Interviewer: The target is a bacterial HicB-like antitoxin domain protein: MGSEGELTLRYLALIHKADDSPYGISFPDFPGCISTGETIDEAIEQGTEALALHAEGLLEDGDSLPGPRSFEDVSRDPVFAESCYRAQLAWVPLILEQDVAEHIQVTIDGGLLTAIDEEVRRLGTTRSSFLARAARHELRAT

The starting design is a 63-residue minibinder: LSKRSQREIAAFIYEQFAIMAEVRKVLAGVGSERERKRLLKGVKKEFRKQFKELVRRLYARDA

Where do they meet?

Designer: The binder's first helix crosses target strands around Ile25, Ile34 and Thr36. Its second follows an acidic target helix bearing Glu49, Glu56 and Glu60, and both reach the target loop around Val79. All structures and outcomes here are computed predictions, not laboratory measurements. Each step is compared with the running best, initially the starting design, and only beneficial steps are carried forward.

Interviewer: What does p.Lys45Arg do?

Designer: Binder Lys45, on the second helix, has no stable partner. The mutation is predicted to be neutral. Arginine forms a salt bridge with target Asp61, but contacts shift elsewhere, perhaps offsetting it.

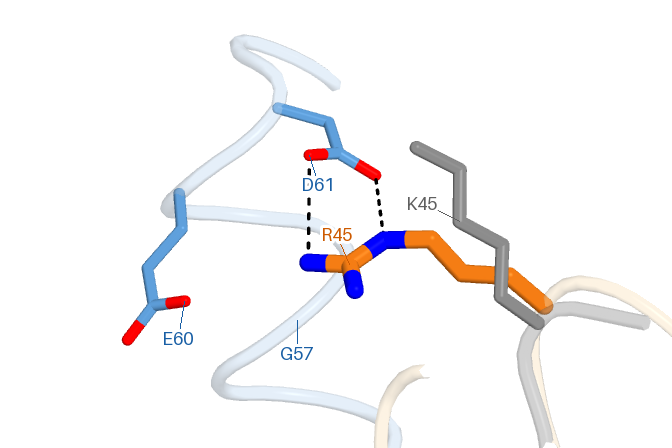
The p.Lys45Arg site, with the old side chain gray, the new one orange, and target Gly57, Glu60 and Asp61 blue. Here and below, any dashes link polar atoms that lie close in one sampled model; only those that persist from model to model count as bonds in the text.

Interviewer: And p.Leu1Asn with p.Arg24Glu?

Designer: Binder Leu1 rests on target Pro78 and Val79. Binder Arg24, on the first helix, hydrogen-bonds to target Thr36, pairs with Glu42 and touches Gln46. The pair is predicted to be strongly deleterious. Those contacts vanish, although the glutamate hydrogen-bonds to target Ser35. Reversing the charge near Glu42 is a plausible cause, but neither mutation is isolated.

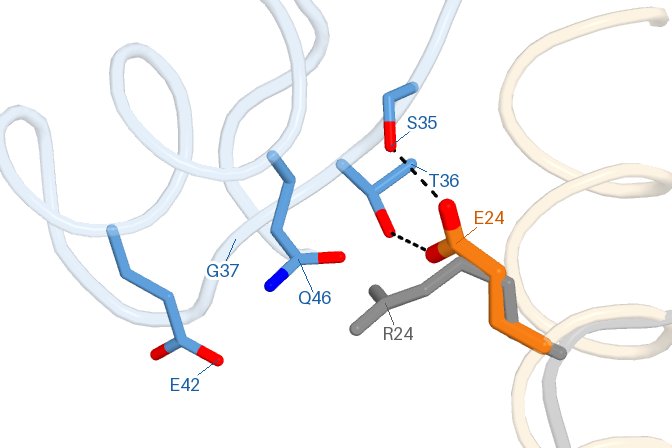
The p.Arg24Glu site with target Ser35, Thr36, Glu42 and Gln46.

Interviewer: What about p.Arg7His?

Designer: Binder Arg7, early in the first helix, lies against target Glu82. The prediction is neutral. Histidine hydrogen-bonds to the same glutamate, apparently an even trade.

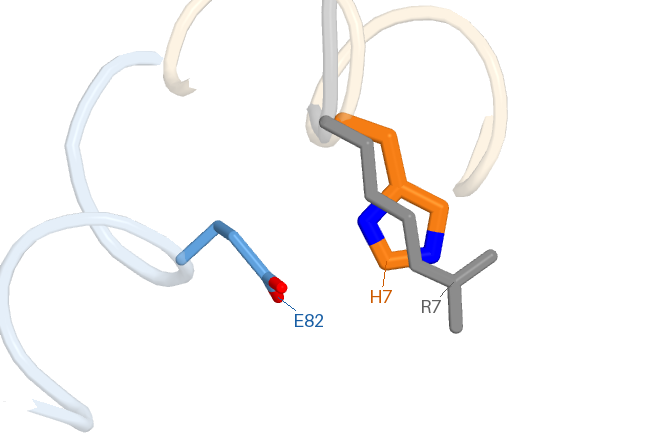
The p.Arg7His site with target Glu82.

Interviewer: How does p.Arg36Lys fare?

Designer: Binder Arg36, on the second helix, forms a salt bridge with target Glu49. This step is predicted to be neutral. The shorter lysine loses the bridge, while binder Lys44 gains a hydrogen bond to the backbone of target Ile34. The bridge seems dispensable or compensated.

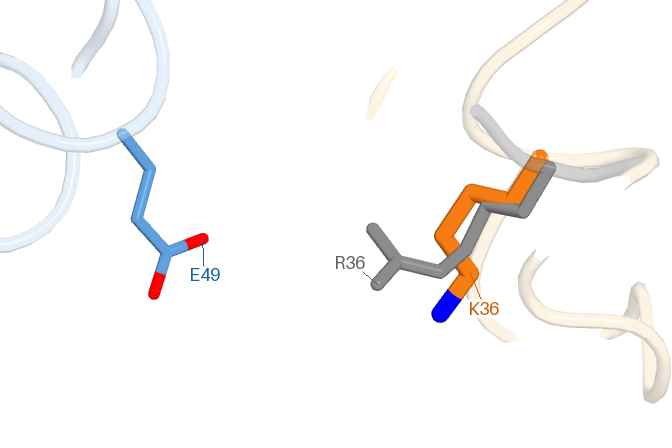
The p.Arg36Lys site with target Glu49.

Interviewer: And p.Leu1Phe?

Designer: The binder's terminal leucine sits against target Pro78 and Val79. Replacing it is predicted to be deleterious here. Phenylalanine touches the same residues, so the contacts do not explain the loss.

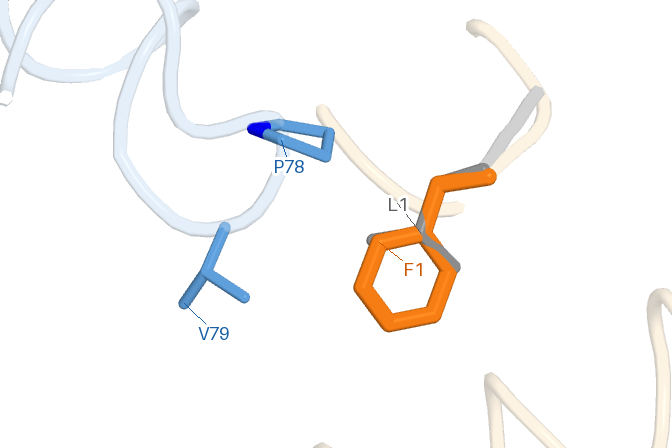
The p.Leu1Phe site with target Pro78 and Val79.

Interviewer: What happens with p.Ala21Asn?

Designer: Binder Ala21, on the first helix, touches target Pro22. The predicted effect is neutral. Asparagine hydrogen-bonds to target Thr36 instead, and binder Lys44 again reaches the target backbone. The polar contacts may only repay the lost packing.

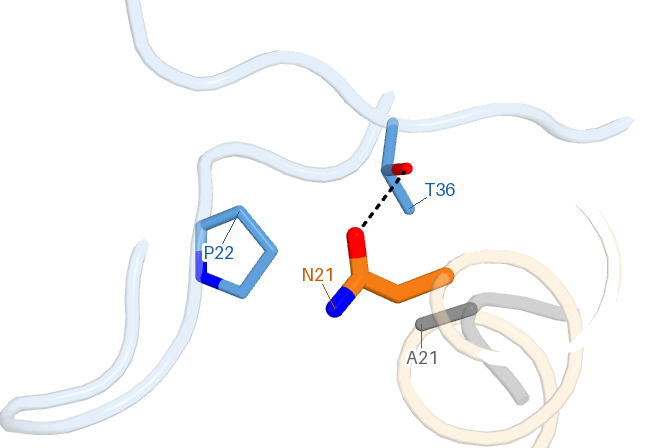
The p.Ala21Asn site with target Pro22 and Thr36.

Interviewer: And p.Lys37Leu?

Designer: Binder Lys37, on the second helix, pairs with target Glu97. The mutation is predicted to be neutral. Leucine only grazes target Glu49, and the backbone bond from binder Lys44 appears here too. Exposed salt bridges often contribute little, which may apply to the lost one.

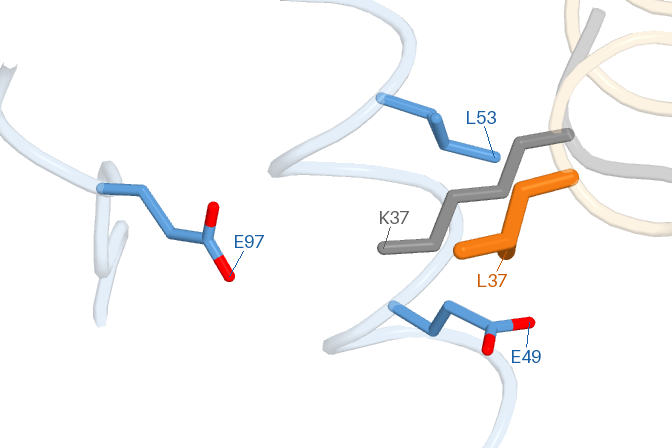
The p.Lys37Leu site with target Glu49, Leu53 and Glu97.

Interviewer: What of p.Arg7Lys with p.Tyr14Arg?

Designer: On the binder's first helix, Arg7 meets target Glu82, and Tyr14 meets target His16 and Ala18. Together the mutations are predicted to be neutral. Lysine keeps its contact, while the new arginine finds no lasting partner, suggesting the tyrosine is not essential.

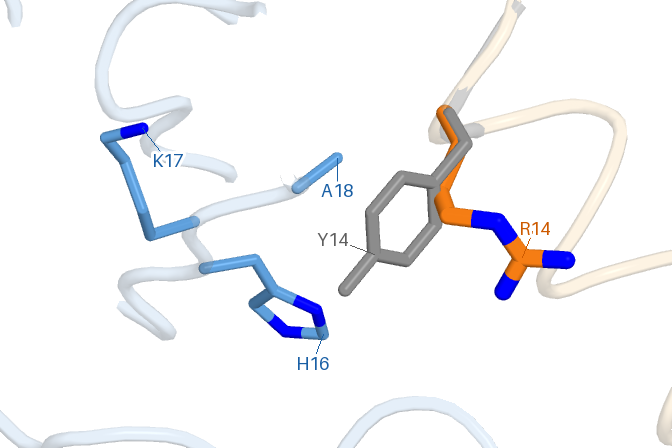
The p.Tyr14Arg site with target His16, Lys17 and Ala18.

Interviewer: And p.Ile9Met with p.Phe17Gln?

Designer: Both are on the first helix. Binder Ile9 touches target Val79, and binder Phe17 nestles among target His16, Gly24, Ile25, Ser26 and Ile34. This step is predicted to be strongly deleterious. The binder can no longer be placed reliably, so new contacts cannot be read. A polar amide probably replaces the ring poorly, though the methionine may contribute.

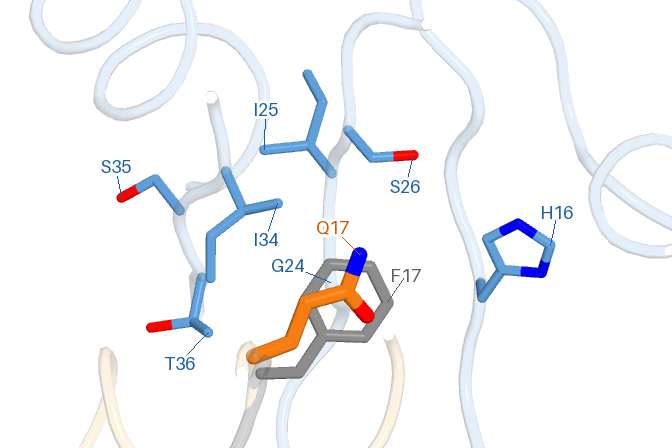
The p.Phe17Gln site, with the variant laid onto the earlier design's pose, among target His16, Gly24, Ile25, Ser26 and Ile34.

Interviewer: What about p.Lys45Arg with p.Lys52Leu?

Designer: Neither lysine, both on the binder's second helix, contacts the target consistently. The pair is predicted to be beneficial and becomes the running best. Arginine bridges to target Glu60 and Asp61, leucine rests on target Pro31, and binder Lys44 bonds to the backbone of target Ile34. Since p.Lys45Arg alone is neutral, the gain seems to need p.Lys52Leu, alone or in combination. A nonpolar side chain may suit that neighbourhood better than a charged one.

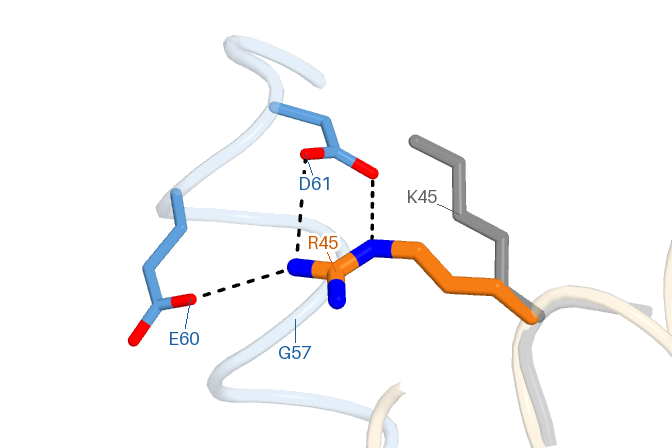
The p.Lys45Arg site with target Gly57, Glu60 and Asp61.

Interviewer: And p.Phe17Leu with p.Val55Phe?

Designer: Binder Phe17 covers the target strands around Ile25 and Ile34, while binder Val55, on the second helix, touches target Val79. The prediction is strongly deleterious. No trustworthy arrangement of the complex emerges. Leucine may underfill the ring's space, or the new phenylalanine may crowd the target loop; this step cannot separate the two.

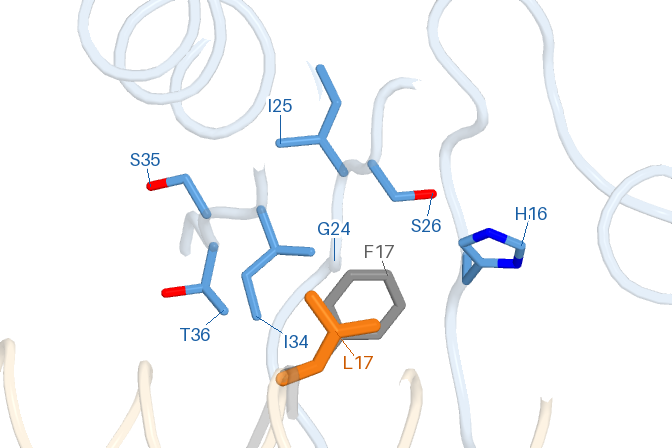
The p.Phe17Leu site with target His16, Gly24, Ile25, Ser26 and Ile34.

Interviewer: How does p.Lys44Leu fare?

Designer: In the running best, binder Lys44 reaches from the second helix to the backbone of target Ile34 and lies against target Ala50 and Leu53. The mutation is predicted to be strongly beneficial and joins the running best. Leucine keeps the Ala50 contact, and binder Gln16 now touches target Ile34. Burying a charge is costly, and the lysine's hydrogen bond probably fails to repay that cost in such nonpolar surroundings.

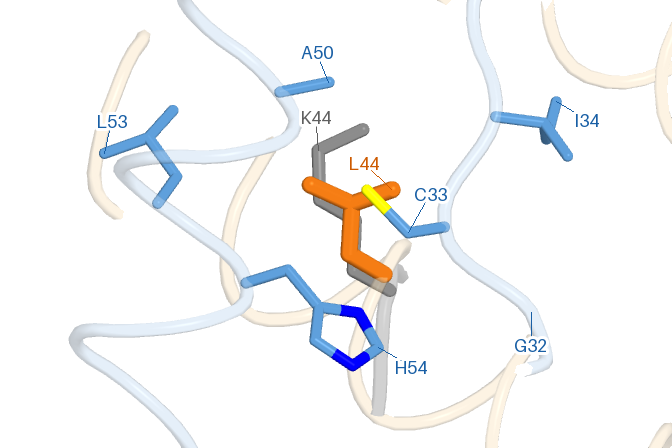
The p.Lys44Leu site with target Ile34, Ala50, Leu53 and His54.

Interviewer: And p.Arg7Asn with p.Lys37Leu?

Designer: Binder Arg7 meets target Glu82, and binder Lys37 now leans on target Leu53. The combination is predicted to be neutral. Asparagine hardly reaches Glu82, while leucine contacts target Glu49 and Leu53. Both positions appear tolerant.

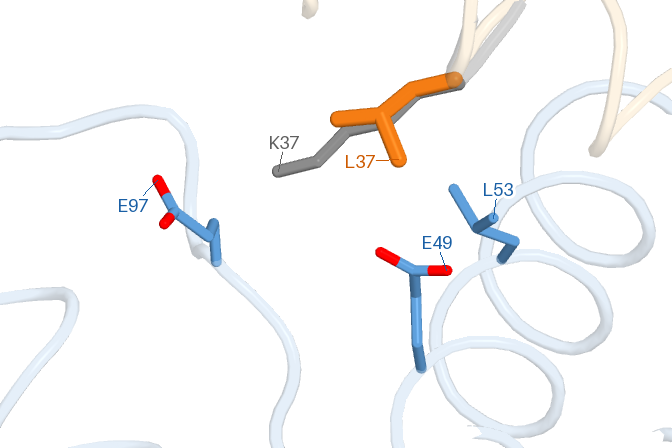
The p.Lys37Leu site with target Glu49, Leu53 and Glu97.

Interviewer: What does p.Gln6Met do?

Designer: Binder Gln6, on the first helix, rests against target Pro78. A neutral result is predicted. Methionine does the same, suggesting the amide is unnecessary for this contact.

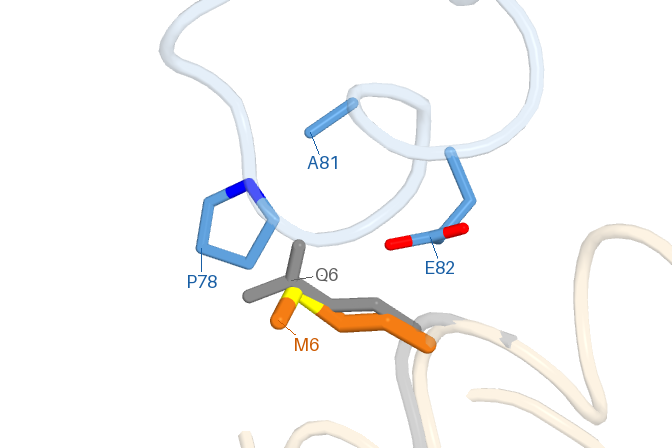
The p.Gln6Met site with target Pro78, Ala81 and Glu82.

Interviewer: And p.Leu52Ile?

Designer: Binder Leu52 touches target Pro31. The swap is predicted to be neutral. Isoleucine loses that contact, so the earlier gain may owe more to replacing lysine with something nonpolar than to touching the proline.

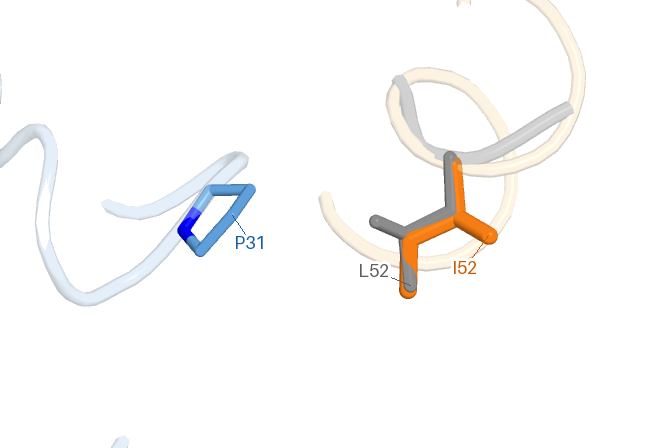
The p.Leu52Ile site with target Pro31.

Interviewer: What about p.Tyr14Arg with p.Ala63Gln?

Designer: Binder Tyr14 lies on target His16 and Ala18, while the binder's terminal Ala63 has no regular partner. This step is predicted to be neutral. Neither new residue settles against the target, again suggesting the tyrosine's packing adds little.

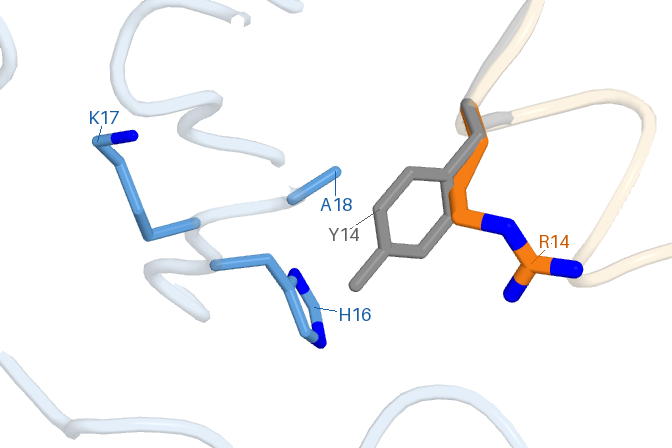
The p.Tyr14Arg site with target His16, Lys17 and Ala18.

Interviewer: And p.Ala21Val with p.Tyr59Arg?

Designer: Binder Ala21 now just brushes target Pro22 and Thr36, and binder Tyr59, late in the second helix, skims target Pro78 and Val79. The predicted outcome is neutral. Valine sits more snugly on both its neighbours, arginine grazes Val79, and binder Phe17 gains contact with target Thr36. The added packing is either minor or offset by the other mutation.

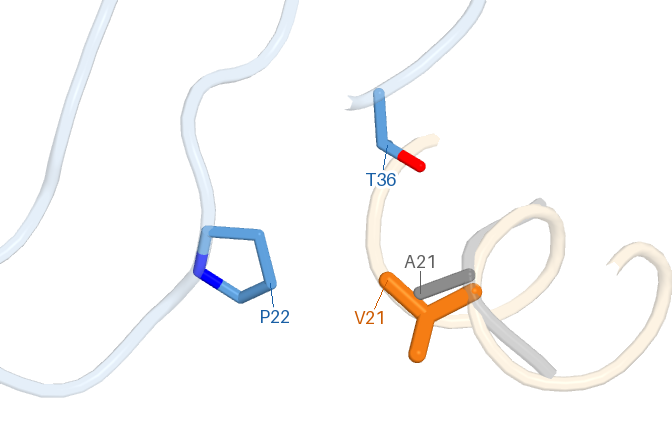
The p.Ala21Val site with target Pro22 and Thr36.

Interviewer: What of p.Arg7Lys with p.Phe47Leu?

Designer: Binder Arg7 touches target Glu82, and binder Phe47, on the second helix, covers target Gly32 and Ile34. Together they are predicted to be neutral. Lysine keeps Glu82 and leucine keeps Ile34, so a smaller hydrophobic side chain seems sufficient at position 47.

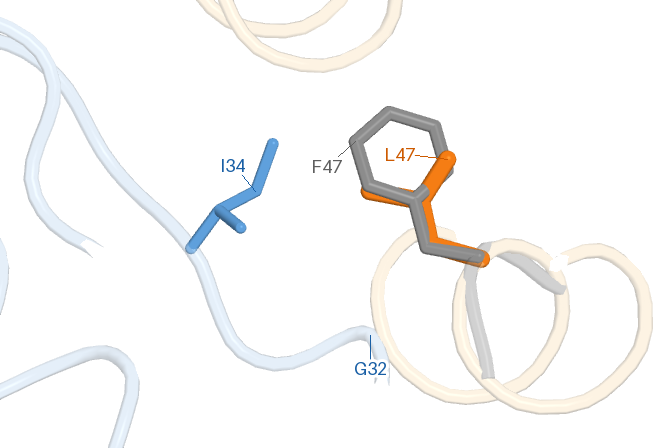
The p.Phe47Leu site with target Gly32 and Ile34.

Interviewer: And p.Ala21Thr?

Designer: Binder Ala21 makes glancing contact with target Pro22 and Thr36. The mutation is predicted to be neutral. Threonine touches them just as lightly, and binder Phe17 reaches target Thr36. The position seems to accept various small side chains.

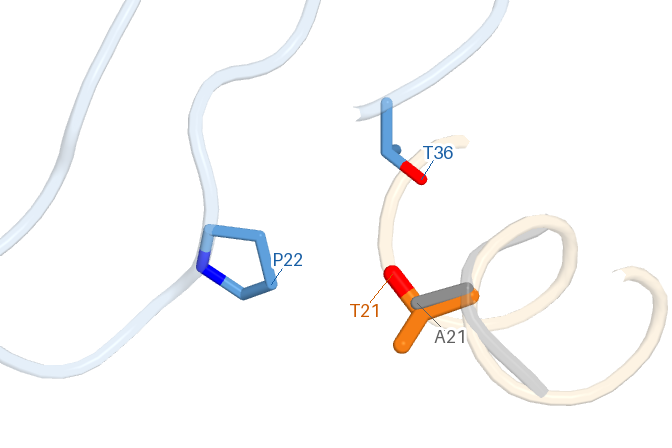
The p.Ala21Thr site with target Pro22 and Thr36.

Interviewer: Which design is best overall?

Designer: The one carrying p.Lys44Leu, p.Lys45Arg and p.Lys52Leu. Together these are predicted to be strongly beneficial relative to the start, and the interface is modelled with confidence.

Its sequence is: LSKRSQREIAAFIYEQFAIMAEVRKVLAGVGSERERKRLLKGVLREFRKQFLELVRRLYARDA

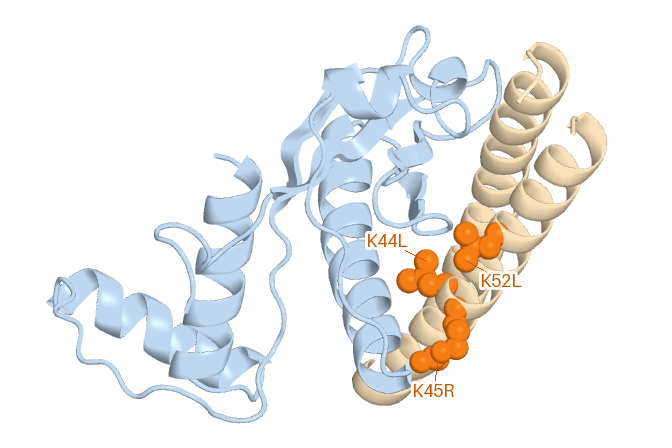
The whole final complex, with the target pale blue, the binder pale orange, and side chains that differ from the start as orange spheres.

Interviewer: What does this target want from a binder?

Designer: The predictions favor a hydrophobic centre with charges around it. Binder Phe17, Met20 and Phe47 surround target Ile34, while binder Ile9, Phe51 and Val55 meet target Val79. The clearest single preference is for leucine over lysine at binder position 44, facing target Ala50. Leucine or isoleucine is favored at binder position 52, alongside Arg45, which joins binder Lys41 in pairing with the acidic target helix. Binder Arg24 supplies hydrogen bonds and a salt bridge at target Thr36 and Glu42.

The predictions favor keeping binder Phe17 and Arg24, with the caveat that each damaging replacement comes with a second mutation. They disfavor phenylalanine at binder position 1, and leave it suspect at 55. Binder positions 6, 7, 14, 21, 36 and 37 tolerate the substitutions tried, and 47 accepts leucine, but an extra contact at such places does not by itself improve predicted binding.